# Mutating a nanobody against UDP-glucose 4-epimerase

Target, UDP-glucose 4-epimerase from Bacteroidota: MKRVDATDKAKNLIQQLKEKHGDLMFYQAGGCCEGTQPQCFRKGEFYLRYKDVCIGTIEDIEFWVDKDLFEYWKHAHFELDVIDAIGAGGFSLEVPLGKTFKVNYRIFTQDEINLLDEVKLNT

Starting nanobody, numbered sequentially like the target: QVQLVESGGGLVRTGGSLRLSCAASGSDSSIYIAKWYRQAPGLQREWIATIYSDGSTEYASSVEGRFTGSRENEETVYLYLNNLEPEDTAVYYCEVQLRNRLASYWGQGTQVTVSS

Co-folded model of the target and the binder:
Amino acid sequence: MKRVDATDKAKNLIQQLKEKHGDLMFYQAGGCCEGTQPQCFRKGEFYLRYKDVCIGTIEDIEFWVDKDLFEYWKHAHFELDVIDAIGAGGFSLEVPLGKTFKVNYRIFTQDEINLLDEVKLNT
Amino acid sequence: QVQLVESGGGLVRTGGSLRLSCAASGSDSSIYIAKWYRQAPGLQREWIATIYSDGSTEYASSVEGRFTGSRENEETVYLYLNNLEPEDTAVYYCEVQLRNRLASYWGQGTQVTVSS
Repeated sequence: MKRVDATDKAKNLIQQLKEKHGDLMFYQAGGCCEGTQPQCFRKGEFYLRYKDVCIGTIEDIEFWVDKDLFEYWKHAHFELDVIDAIGAGGFSLEVPLGKTFKVNYRIFTQDEINLLDEVKLNT
Repeated sequence: QVQLVESGGGLVRTGGSLRLSCAASGSDSSIYIAKWYRQAPGLQREWIATIYSDGSTEYASSVEGRFTGSRENEETVYLYLNNLEPEDTAVYYCEVQLRNRLASYWGQGTQVTVSS
């Protein structure tokens, strides 16, 4: 059972970004109120922290979260989606395209929990 | 503690040039992306340039061809202002994201004044 996946809109945006920038990575950190939105980087350009968690891949792009966000959301499915974001600031690679990545959460069923993929830790 | 400092502003004649500097200092202060903005009195802050991690750049149309951004090293970026006009008079700010933090950092701004 995959822990992260994407809508067709998000997959299409990922392909556009790959054409412009090469390999990518996602990183999402926790905040005071259930975390922030994920940010898209060129692969390797954000420095992962000790025990950051890779929860899976989307189109071969690794999706990383900090350990605190993972502990809070470890039983949720992450659906990466895209919204239009006219005039939004920020440093995520999609922002110049007038877009923002966002995550929709769904709690796994009991049967899905039994089949979850293992995570990878940054050590 | 990360500290971000702009410098290099000043008074210059029309047609003159300046080099602005944006420097991050402190532990683990490698700049991922830097953006330059300016704000003239009574106007909204305007994005003018982005300097990416690989040294590539993008510019607002209002400054393209006259301003050049560059990356000096992992902690410092420049903005070269050429062929300055009185309309370029503003406080210039940089905003950076570091490679190990999602939060952004702003400097205090540096004043550029272009006299006729």

Nothing here has been assayed; all structures and effects on binding are model predictions.

## 1. Y52F/N100Y/L102N

Y52F/N100Y/L102N makes the binder much less sticky toward the target in the prediction, with no reliable pose. Binder Tyr52 (CDR2) and Asn100 (CDR3) only graze the target, but Leu102 (CDR3) nestles against target Tyr27, Ala29, Gln39, Phe41 and Phe46. A polar asparagine might give up that packing, though the three effects cannot be separated. We keep the starting design.

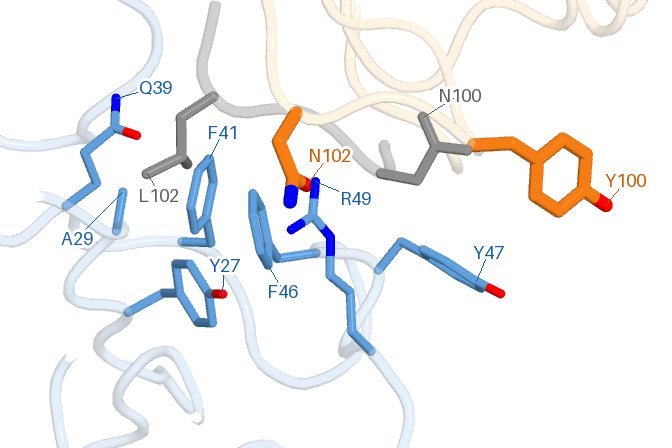
L102N and N100Y with target Phe41, Phe46 and Tyr47; old side chains are gray, new ones orange and target residues blue. Here and below, any dashes link polar atoms that lie close in one sampled model; the description keeps to bonds found in a majority of the models.

## 2. L98P

Against the starting design, the L98P mutant is predicted to be by far the weaker binder, and is dropped. Binder Leu98 hardly reaches target Phe46, yet the mutant cannot be placed confidently. Proline restricts the backbone and removes its NH, so it may distort CDR3.

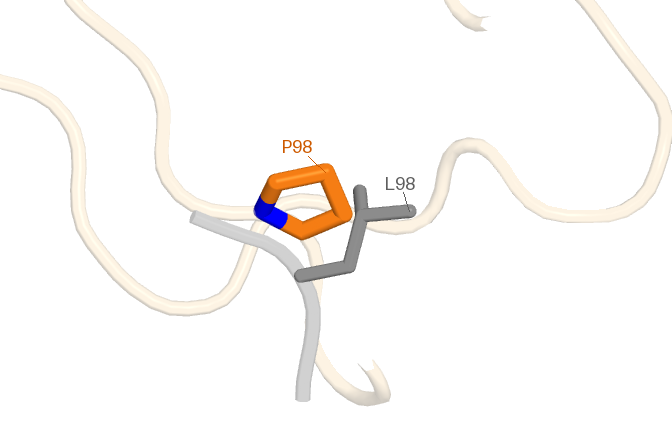
L98P, with no target residue near enough to draw.

## 3. Y32F/L98K/R101K

The computed verdict on Y32F/L98K/R101K is reduced binding, so we set it aside. In CDR1, binder Tyr32 lies against target Phe41 and Glu45; phenylalanine keeps only Glu45. Neither lysine holds a steady contact. The binder shifts and finds target Leu93 and Pro96, but its Gln97 loses a hydrogen bond to target Gln39, and its Arg99 loses those to the backbone of target Glu45 and Tyr47.

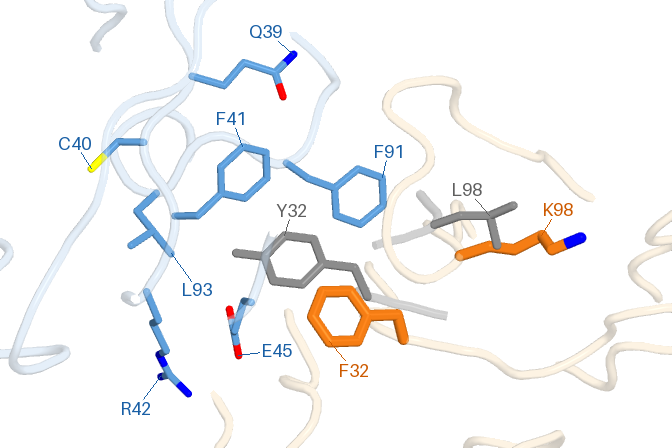
Y32F and L98K with target Phe41, Arg42 and Glu45.

## 4. Y32V/V96L/R99L

Y32V/V96L/R99L against the starting design gives a large predicted advantage to the start, which stays. No trustworthy pose emerges. Valine lacks the reach of binder Tyr32, and leucine cannot supply the side-chain hydrogen bonds of binder Arg99; either could matter. Binder Val96 only brushes target Phe91.

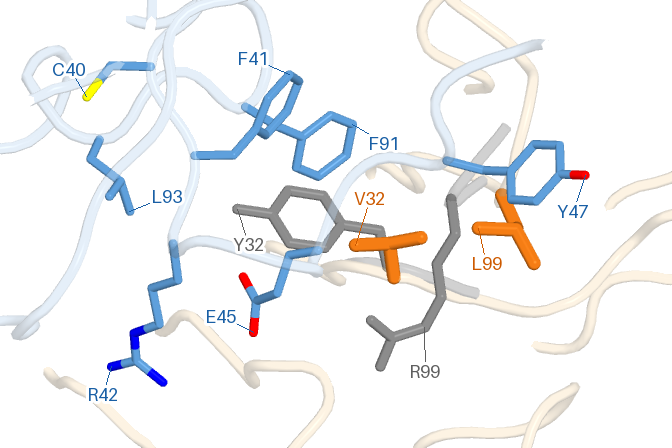
Y32V and R99L with target Phe41, Glu45 and Tyr47.

## 5. Y32R/R101Y/L102F

Modelled binding by Y32R/R101Y/L102F trails that of the starting design, and the mutant is discarded. Its pose is uncertain, so we cannot tell whether binder Arg32 pairs with target Glu45. A rigid ring might fit poorly where binder Leu102 sits, while binder Arg101 has little contact to lose.

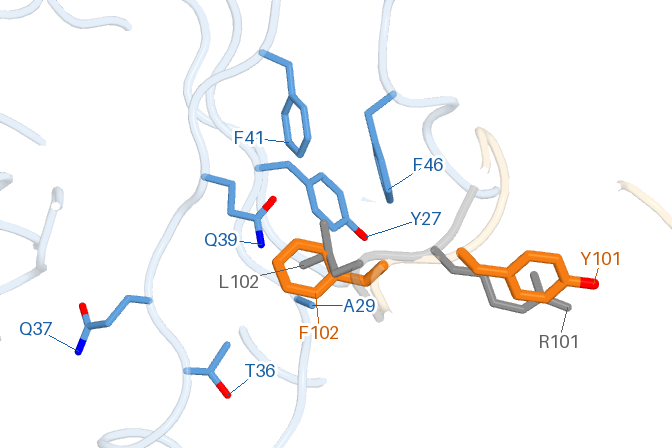
L102F and R101Y with target Tyr27, Phe41 and Phe46.

## 6. I33V/R99N/L102P

Given I33V/R99N/L102P, the mutant is expected to fall far short of the starting design, which we retain. No dependable complex is modelled. The mutations shorten binder Ile33, which rests on target Phe91, and binder Arg99, which lies along target Tyr47. Proline at 102 may also bend CDR3 away from the target.

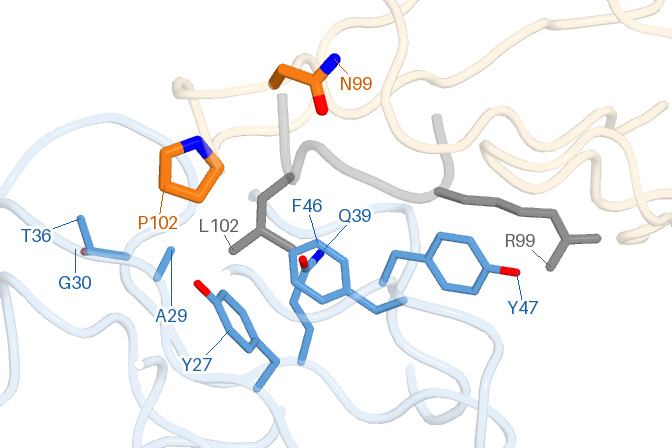
L102P and R99N with target Tyr27, Phe46 and Tyr47.

## 7. I33Y/L102Y/S104R

I33Y/L102Y/S104R leaves the binder far less sticky in the model, without a credible pose, and is not kept. Binder Ile33 and Ser104 both touch target Phe91, and all three replacements add bulk. Crowding around the target's aromatic rings is a plausible cause.

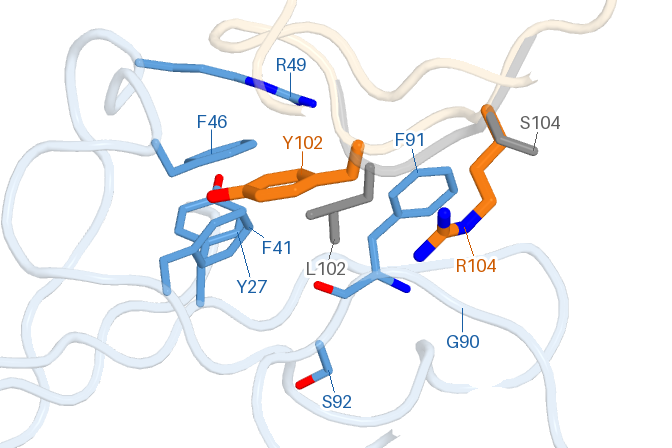
L102Y and S104R, laid onto the earlier pose, with target Phe41, Phe46 and Phe91.

## 8. D54Y/V96M/R99G

The D54Y/V96M/R99G mutant is probably a much weaker binder than the start, so we leave it behind. Its position on the target is unresolved. Tyrosine cannot reproduce the salt bridge from binder Asp54 to target Arg42, and glycine removes the side chain that lies on target Tyr47, perhaps loosening CDR3 too.

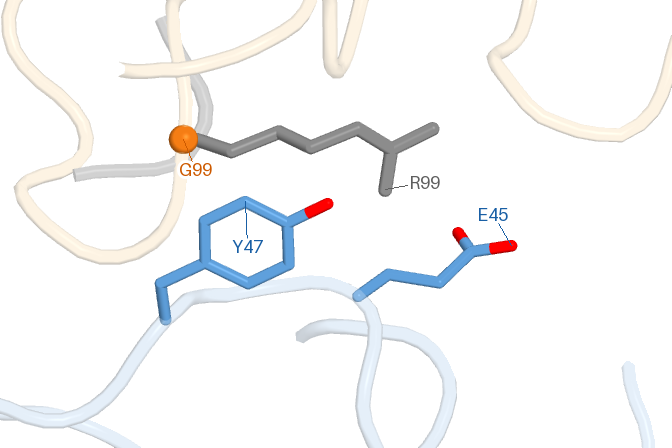
R99G, laid onto the earlier pose, with target Glu45 and Tyr47.

## 9. Y32Q/I33V/Y52F

The predicted verdict on Y32Q/I33V/Y52F is essentially unchanged binding, and the start remains the best design so far. Binder Gln32 hydrogen-bonds to the backbone of target Glu45, and binder Val33 still meets target Phe91. Without its hydroxyl, the ring at 52 settles against target His21, Arg42, Glu45 and Leu93. The pose shifts, however, and binder Gln97 and Arg99 lose their hydrogen bonds. Gains and losses seem to cancel.

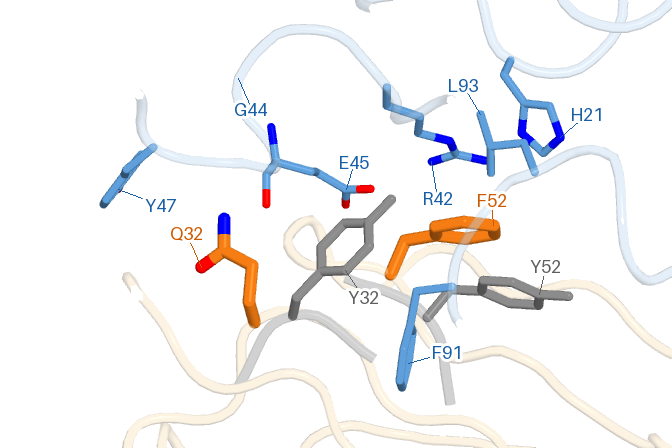
Y32Q and Y52F with target His21, Arg42, Glu45 and Leu93.

## 10. S53A/S56K/E95P

S53A/S56K/E95P against the start gives the modelled advantage to the start, which we keep. Binder Ser53 hydrogen-bonds to target Arg42 and Glu45; alanine merely touches Glu45. Binder Lys56 finds no stable partner and may be repelled by target Arg42. Binder Pro95 keeps the glutamate's contact with target Phe91, but binder Lys35 loses its hydrogen bond to the backbone of target Gly90.

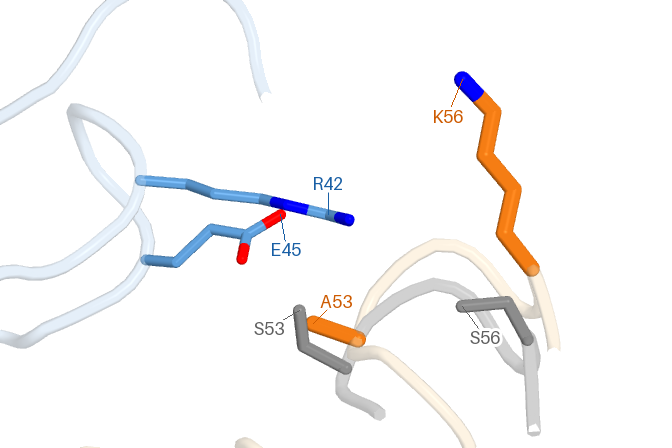
S53A and S56K with target Arg42 and Glu45.

## 11. Y52F/Q97M/N100Y

Predicted binding by Y52F/Q97M/N100Y surpasses that of the start, making this the best design so far. Binder Phe52 again sits against target His21, Arg42, Glu45 and Leu93. Binder Met97 trades the glutamine's hydrogen bond for contact with target Phe41 as well as Phe91, a good setting for a flexible, nonpolar chain. Binder Tyr100 lies on target Tyr47 and makes a backbone hydrogen bond to target Arg49.

The pose shifts: binder Arg99 loses its hydrogen bonds, while binder Tyr32 gains one to the backbone of target Glu45. Mutant 1 also carries Y52F/N100Y, so the difference lies in having Met97, retaining Leu102, or both.

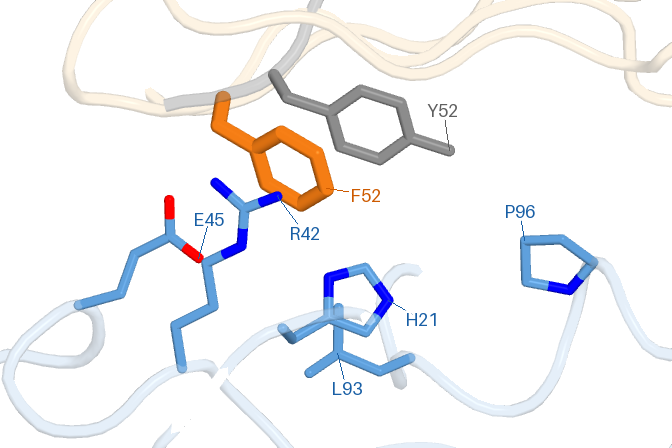
Y52F with target His21, Arg42, Glu45 and Leu93.

## 12. F52W/S56P/L102M

With F52W/S56P/L102M, binding is expected to fall well below that of mutant 11, which stays. No convincing pose is found. Tryptophan may be too large for the niche of binder Phe52, and proline lacks the hydroxyl of binder Ser56, now hydrogen-bonded to target Arg42. The milder change at 102 cannot be judged separately.

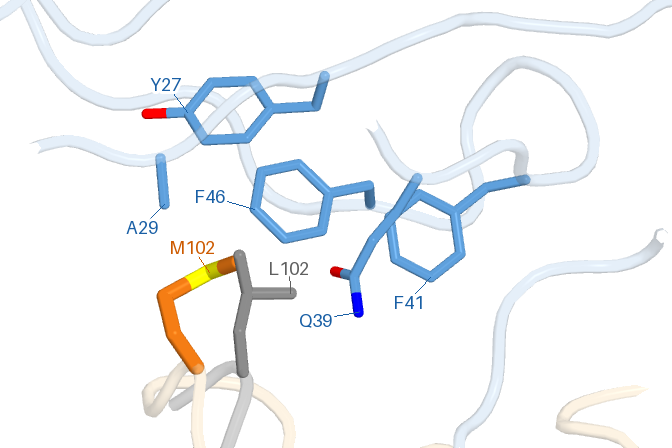
L102M with target Tyr27, Phe41 and Phe46.

## 13. Y32N/T57V/L102N

Y32N/T57V/L102N makes the binder stickier than mutant 11 in the prediction, and all three mutations are carried forward. Binder Asn32 preserves the hydrogen bond to the backbone of target Glu45 without a ring. Position 57 has no steady contact before or after. Binder Asn102 keeps only target Phe46 of the leucine's partners, and binder Tyr100 loses its bond to target Arg49. Meanwhile, binder Tyr37 reaches target Gly89, and binder Ser104 meets target Phe91.

These contacts do not readily explain the gain. They do show that Leu102 is dispensable here, so L102N's effect may depend on the surrounding sequence.

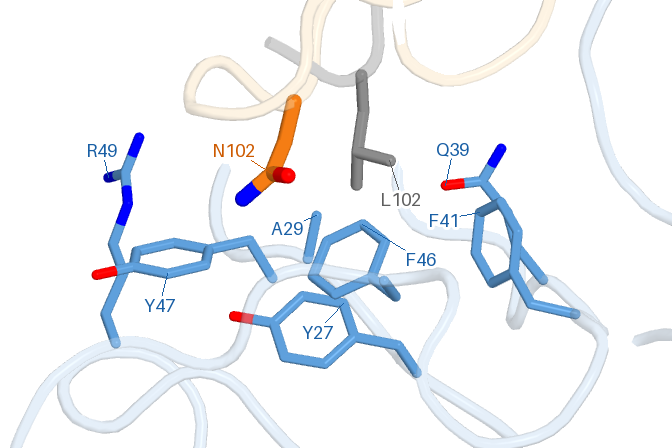
L102N with target Phe41, Phe46 and Tyr47.

## 14. I33V/K35R/D54Y

Compared with mutant 13, the I33V/K35R/D54Y mutant is predicted to be much the weaker binder, and is dropped. Binder Arg35 preserves the lysine's bond to target Gly90, but Tyr54 forfeits the salt bridge to target Arg42. As the binder shifts, its Val33 leaves target Glu45 and Phe91, and its Phe52 leaves target His21 and Arg42. Since I33V appears in mutant 9 with no net cost and D54Y also appears in mutant 8, the lost salt bridge is a reasonable suspect.

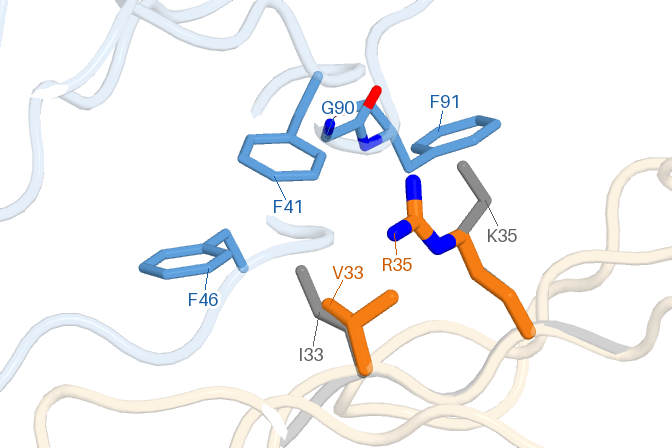
K35R and I33V with target Phe41, Gly90 and Phe91, the old binder laid onto the new pose.

## 15. R101T

The computed verdict on R101T is improved binding over mutant 13, giving a new best design so far. The mutation stands alone and earns the credit, yet neither arginine nor threonine steadily touches the target. Contacts offer no explanation; a shorter, uncharged side chain might help CDR3 hold its shape.

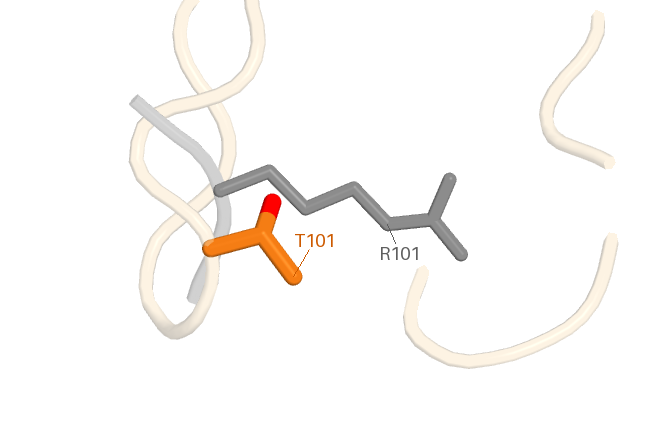
R101T, with no target residue within drawing range.

## 16. I33A/F52Y/M97Q

I33A/F52Y/M97Q against mutant 15 gives a large predicted advantage to mutant 15, which stands. Binder Ala33 loses target Glu45, Tyr52 retains only target Arg42, and Gln97 loses target Phe41. Binder Ser104 also leaves target Phe91. The pattern supports nonpolar residues at 52 and 97, although trimming Ile33 may share the blame.

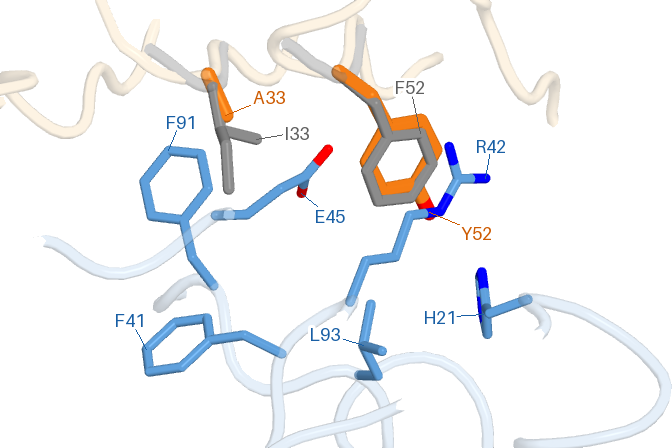
F52Y and I33A with target His21, Arg42, Glu45 and Phe91.

## What the target wants

The overall best is mutant 15, carrying Y32N/Y52F/T57V/Q97M/N100Y/R101T/L102N. It is predicted to bind far better than the start, with a confidently modelled interface.

Final sequence: QVQLVESGGGLVRTGGSLRLSCAASGSDSSINIAKWYRQAPGLQREWIATIFSDGSVEYASSVEGRFTGSRENEETVYLYLNNLEPEDTAVYYCEVMLRYTNASYWGQGTQVTVSS

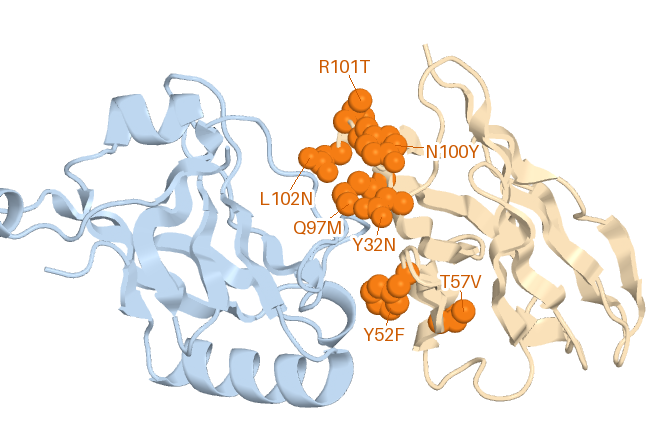
The final complex, with the target pale blue, the binder pale orange and the mutated side chains as orange spheres.

The predictions favor covering the target's exposed hydrophobic residues with moderately sized side chains. Binder Ile33 and Met97 surround target Phe91, with Met97 also reaching target Phe41. Binder Phe52 fits between target His21 and Leu93, and binder Tyr100 lies on target Tyr47. From the framework, binder Tyr37 and Trp106 touch target Gly89, and binder Trp47 touches target Pro96.

They also favor polar partners around this core. Binder Asp54 and Ser56 engage target Arg42, binder Ser53 and Asn32 engage target Glu45, and binder Glu58 pairs with target Lys20. Binder Lys35 and Glu95 hydrogen-bond to the backbone of target Gly90, and binder Asn102 to that of target Tyr47. Away from the contacts, threonine is preferred to arginine at binder position 101.

The models argue against prolines in the binding loops, rings at binder position 102, tryptophan at 52, and removing the hydroxyl at 53 or the charge at 54. Only L98P and R101T are tested alone, so the other preferences are inferences from combinations.